Biochemist: What surface does the binder cover on our target, the Trk system potassium uptake protein TrkA from Actinomycetota?

Structural biologist: A patch of strands and loops, largely hydrophobic with some charged residues. Every structure and outcome here is computed from models of the interface, not measured.

Biochemist: The target sequence is: MVVAATGDDKVNVVLSLLAKTEFAVPRVVARVNDPRNEWLFNDAWGVDVAVSTPRMLASLIEEAVTVGDLVRLMEFRTGQANLVEITLPDNTPWGGKPVRKLQLPRDAALVTILRGPRVIVPEADEPLEGGDELLFVAVTEAEEELSRLLLPSM

Our starting template, a 91-residue minibinder, is: MSEIISALEQIIEENPGGSPALNLAQKILEMLKDAEGGDPKSLLKAAKEGKEELQEASEEWDDFSPEERRIFKIAAALVNAILIAFEERYN

Swaps always refer to the binder. What does it touch at first?

Structural biologist: We can't say, because it has no reliable pose on the target.

Biochemist: Take Q55E in helix 3 with K73H in helix 4. Do they help or hinder predicted binding?

Structural biologist: They hinder it, so we keep the template. Both make the binder more negative, but the pose stays uncertain.

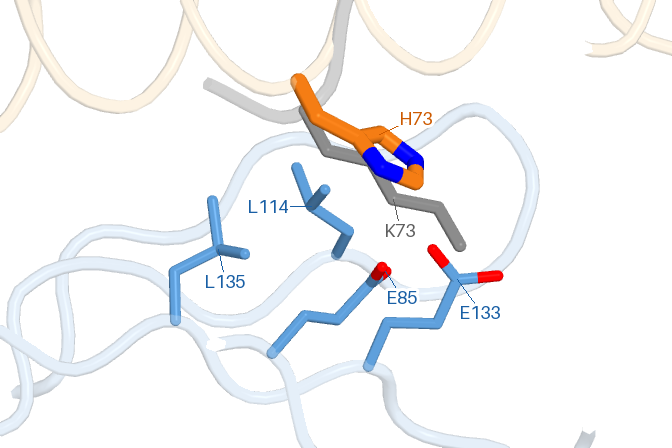
K73H near target E85, L114 and E133, with the old binder overlaid on the new pose: old side chain gray, new orange, target residues blue. Each close-up shows one of several predicted models, with close polar atoms joined by dashes; the text follows the consensus of the predictions, so the two can differ.

Biochemist: Is predicted binding gained or reduced with I11L, in helix 1, and K73N?

Structural biologist: Reduced. The leucine is conservative, while the asparagine again removes the lysine's charge.

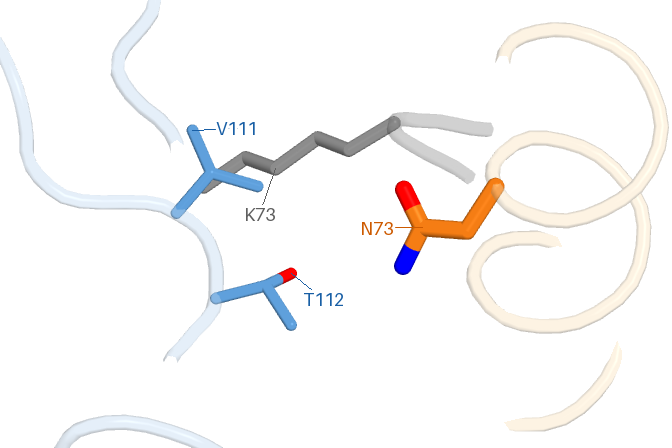
K73N near target V111 and T112, with the old binder overlaid.

Biochemist: Is R70M with K73Y, both in helix 4, a predicted upgrade?

Structural biologist: No, a downgrade. Two positive side chains become neutral, with no dependable contacts to explain the result.

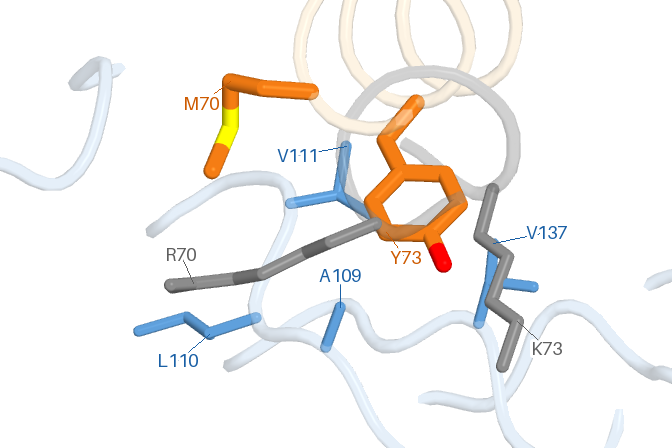
K73Y and R70M near target L110, V111 and V137, with the old binder overlaid.

Biochemist: Your verdict on I4F in helix 1 with A77G in helix 4?

Structural biologist: Neither help nor hindrance in the models. Adding a ring and removing a methyl group leave the binder unplaced.

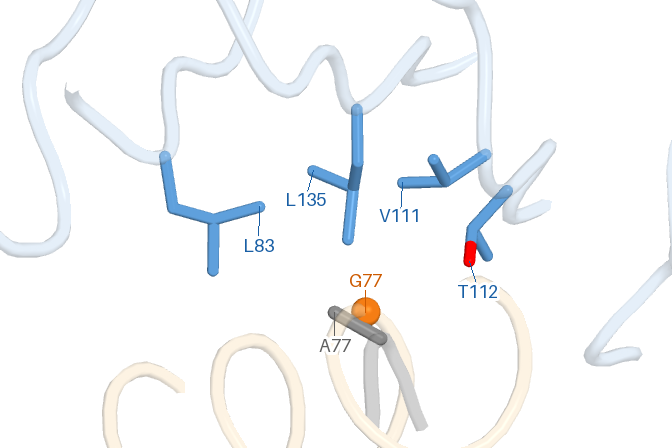
A77G near target L83, V111, T112 and L135.

Biochemist: Does computed binding rise or fall with A7R in helix 1 and N80A in helix 4?

Structural biologist: It falls. A small residue turns bulky and charged, and a hydrogen-bonding amide disappears; either could matter.

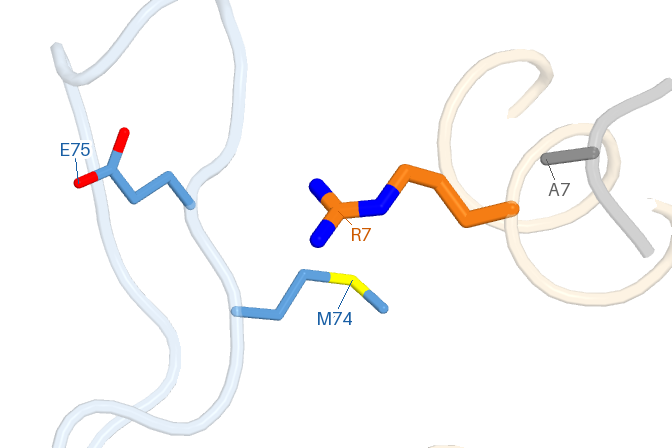
A7R near target M74 and E75, with the old binder overlaid.

Biochemist: Should L54N in helix 3 with I84W in helix 4 improve on the template?

Structural biologist: No, it's a predicted step down. Losing a leucine might loosen the bundle, or tryptophan might be too large.

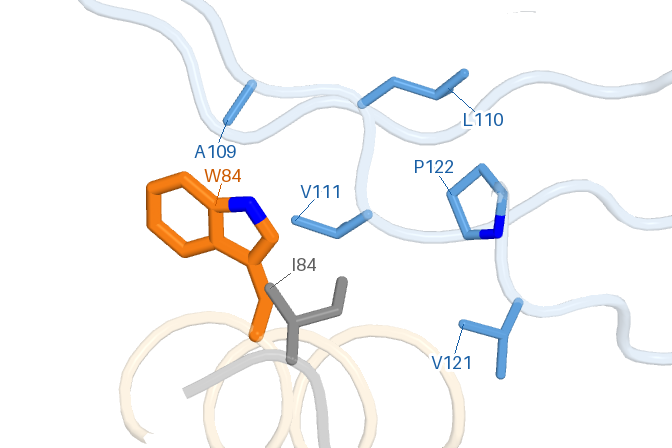
I84W near target V111, V121 and P122.

Biochemist: How do you judge A7Y with R70M?

Structural biologist: Predicted binding is about the same. Since R70M is tolerated here, K73Y looks the likelier cause of the earlier drop.

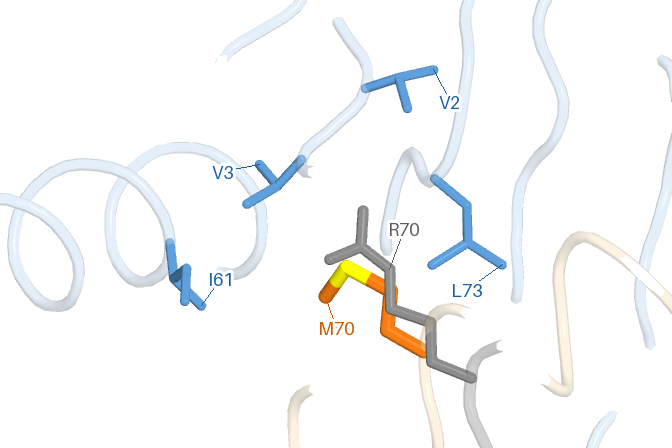
R70M near target I61 and L73.

Biochemist: Is a gain or a loss expected from S58A in helix 3 with A76R in helix 4?

Structural biologist: A loss. A hydroxyl goes and a long charged chain arrives, but no trustworthy pose tells us which counts.

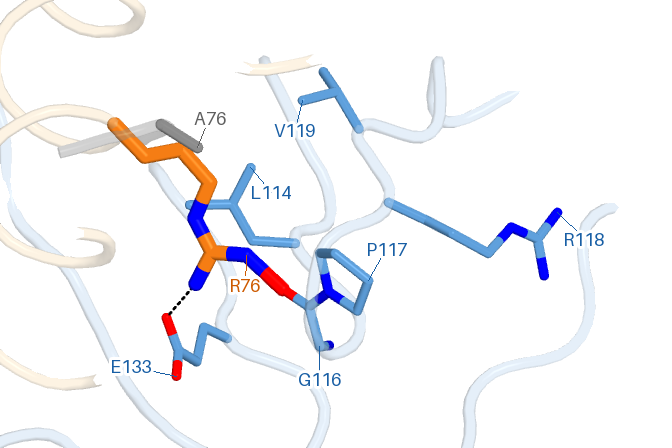
A76R near target L114, R118, V119 and E133, with the old binder overlaid.

Biochemist: Is M1K, at the N-terminus, with I74M in helix 4 an upgrade?

Structural biologist: A sideways move in the predictions. Methionine does keep position 74 hydrophobic.

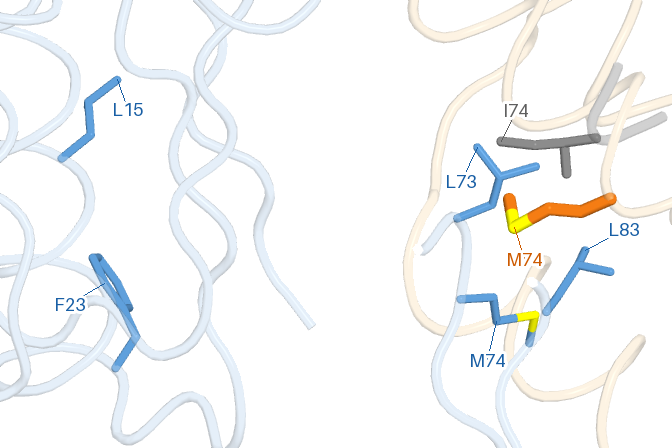
I74M near target L73, M74 and L83.

Biochemist: Help or hindrance: E3R in helix 1 with I71L in helix 4?

Structural biologist: Neither, as computed. Reversing a charge and reshaping a hydrophobic residue don't settle the pose.

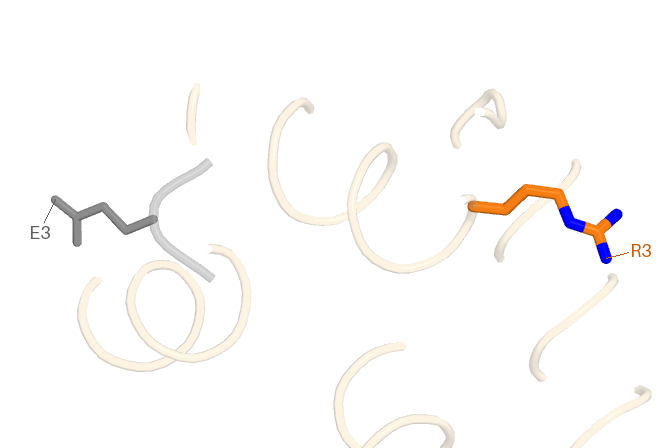
E3R with the old binder overlaid and no target residue close enough to draw.

Biochemist: Is binding gained or reduced with I74F and N80D?

Structural biologist: Reduced, in the models. Both variants lacking N80 fare worse, hinting that its neutral amide matters, though each carries another swap.

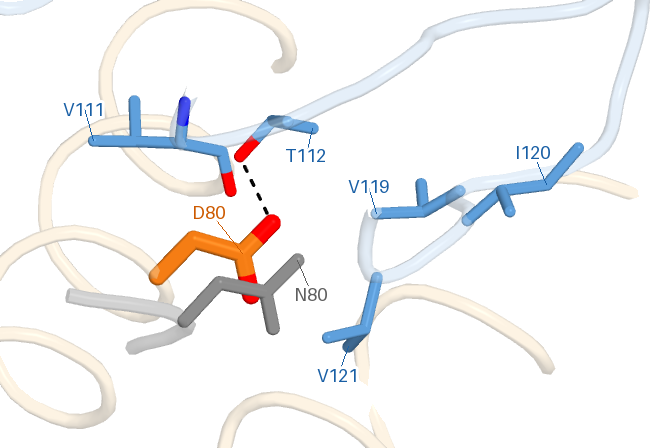
N80D near target V111, T112 and V119.

Biochemist: Does Q10E in helix 1 with E52R in helix 3 beat the template?

Structural biologist: They're predicted to be about level, and these charge changes yield no convincing pose.

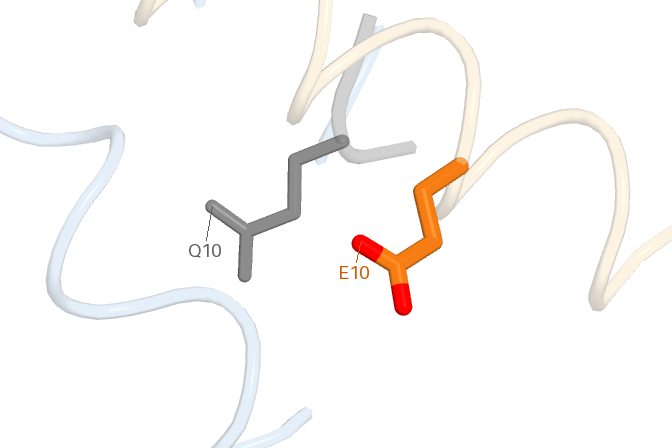
Q10E with the old binder overlaid and no target residue close enough to draw.

Biochemist: What's your verdict on K73L with A76L?

Structural biologist: A predicted hindrance. Extra hydrophobic surface alone doesn't seem to anchor the binder, and both enlargements of A76 accompany losses.

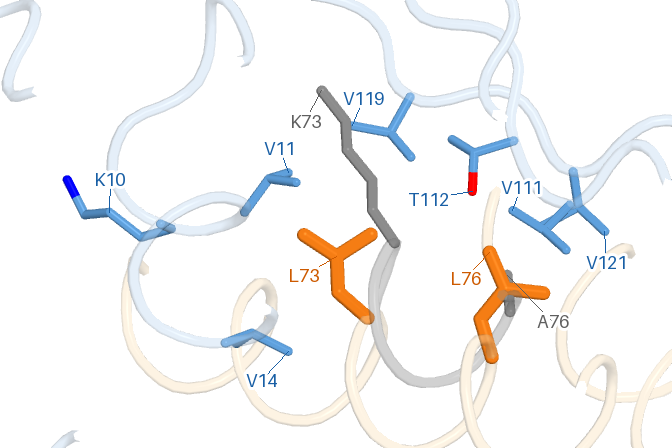
K73L and A76L near target V111, T112 and V119, with the old binder overlaid.

Biochemist: Does modelled binding go up or down with I71L and K73Y?

Structural biologist: Down. I71L is tolerated beside E3R, so suspicion again falls on losing K73.

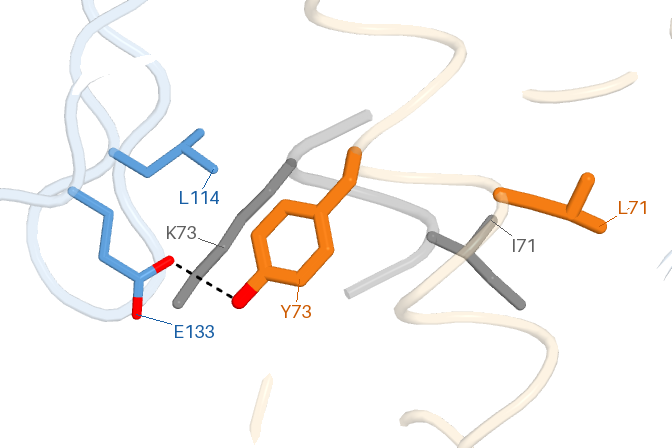
K73Y and I71L near target L114 and E133, with the old binder overlaid.

Biochemist: Is Q55N with F86Q in helix 4 an upgrade? Neither old residue has contacts we can trust.

Structural biologist: Yes, a predicted upgrade, and our new template. A pose emerges, with N55 grazing the target's V119 and Q86 making no consistent contact. Removing the phenylalanine might discourage competing orientations, but the swaps can't be separated.

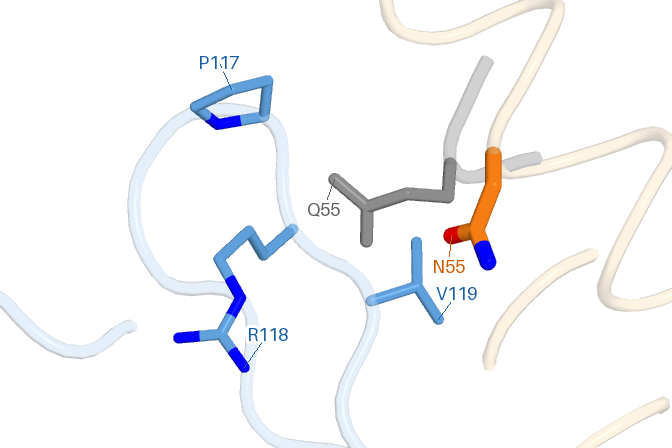
Q55N near target P117, R118 and V119.

Biochemist: Now I4Y with K51N. I4 has no consistent contact, while K51, in helix 3, rests against the target's V121. Help or hindrance?

Structural biologist: A large help to predicted binding, so both carry forward. Y4 lies against the target's F76, and N51 brushes its V119 and V121. The binder's N55 now nestles against V119 and hydrogen-bonds to its backbone, while the binder's L83 meets V121. Lost are the binder's Q10 hydrogen bond to the target's E75 backbone and the binder's A76 contact with V119. Plausibly the ring supplies aromatic packing while the shorter asparagine lets helix 3 settle against the strand.

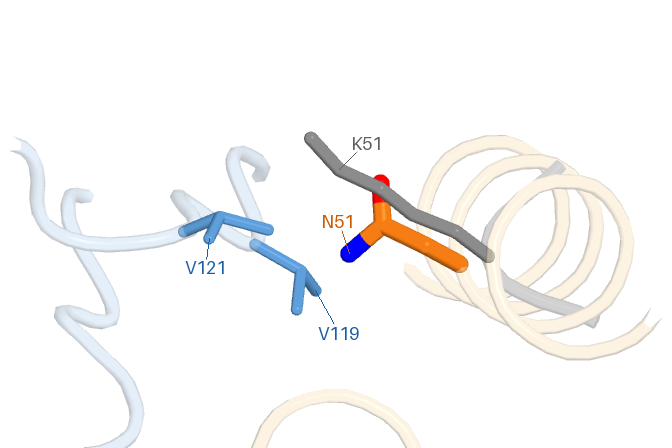
K51N near target V119 and V121.

Biochemist: What about Q10E with A77G? Q10 touches the target's M74 and R77, hydrogen-bonding to the arginine; A77 sits against the target's L83 and L135. Gained or reduced?

Structural biologist: Gained, by prediction, and this becomes the template. E10 forms a salt bridge with the target's R77, though it leaves M74 and the binder's E13 loses its own bridge to that arginine. G77 only skims the target's L83, V111, T112 and L135. An acid suits the arginine, and glycine may allow a closer approach. Each swap appears earlier in a pair with little effect, so any benefit may need an established pose.

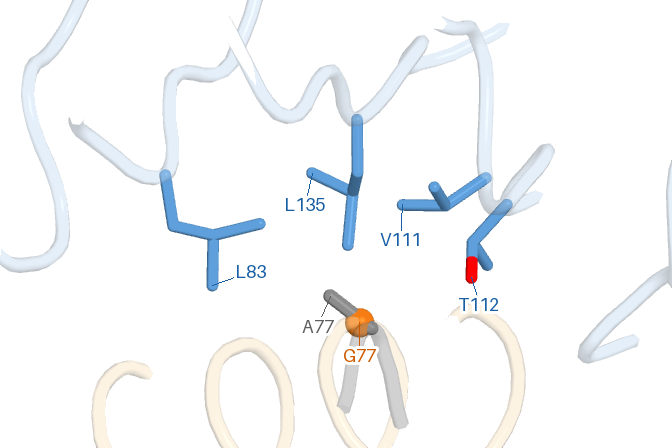
A77G near target L83, V111, T112 and L135.

Biochemist: And E3P with K41R? E3 hydrogen-bonds to the target's T78, while K41, in helix 3, makes no lasting contact. Is that an upgrade?

Structural biologist: Yes, in the models, and we keep both. Neither new residue consistently touches the target. The binder's Y4 now also reaches the target's V137, while the binder's E14 loses a salt bridge to R77. Proline is well tolerated at the start of a helix and might reposition Y4, but the contacts don't clearly explain the gain.

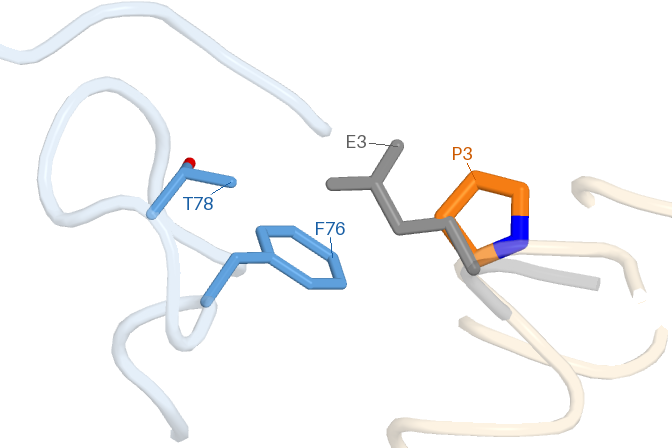
E3P near target F76 and T78.

Biochemist: Which design is best overall?

Structural biologist: That last variant, carrying E3P, I4Y, Q10E, K41R, K51N, Q55N, A77G and F86Q. It has a confidently modelled interface and far better predicted binding than the start.

Its sequence is: MSPYISALEEIIEENPGGSPALNLAQKILEMLKDAEGGDPRSLLKAAKEGNEELNEASEEWDDFSPEERRIFKIAAGLVNAILIAQEERYN

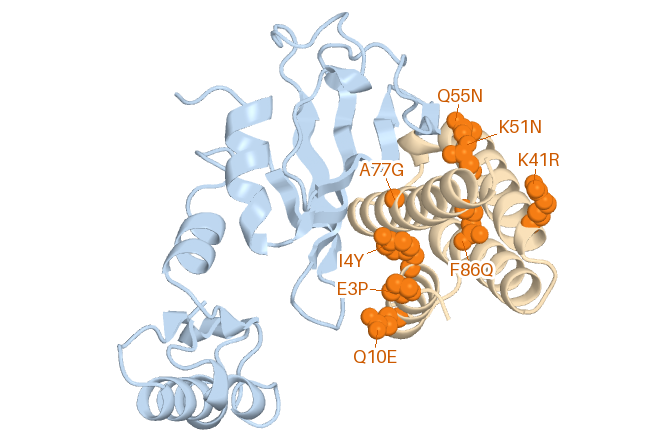
The final complex, with the target pale blue, the binder pale orange and side chains that differ from the start as orange spheres.

Biochemist: So what does this target want from a binder?

Structural biologist: The predictions favor hydrophobic packing supported by well-placed polar groups. In helix 1, that means an aromatic Y4 against the target's F76 and V137, nonpolar A7 and I11 against its M74, and an acidic E10 for its R77. In helix 3, the short polar N51, N55 and S58 hydrogen-bond to the target's backbone at V119 and P117.

Helix 4 supplies much of the packing: I74 on the target's L73, M74 and L83, F72 on its V119, L78 on its F76, and A81, L83 and I84 across its V111 and V121. The binder's K73 forms salt bridges with the target's E85 and E133, and the binder's N80 and A76 backbone hydrogen-bond to the target's T112.

Biochemist: And what should we avoid?

Structural biologist: The predictions argue against replacing the binder's K73 or N80, or enlarging its A76. Every such variant fares worse, which fits those final contacts, though all involve paired swaps and uncertain poses. They favor a positive charge at 73, a neutral amide at 80, and small residues at 76 and 77, where the helix lies close to the target's strands.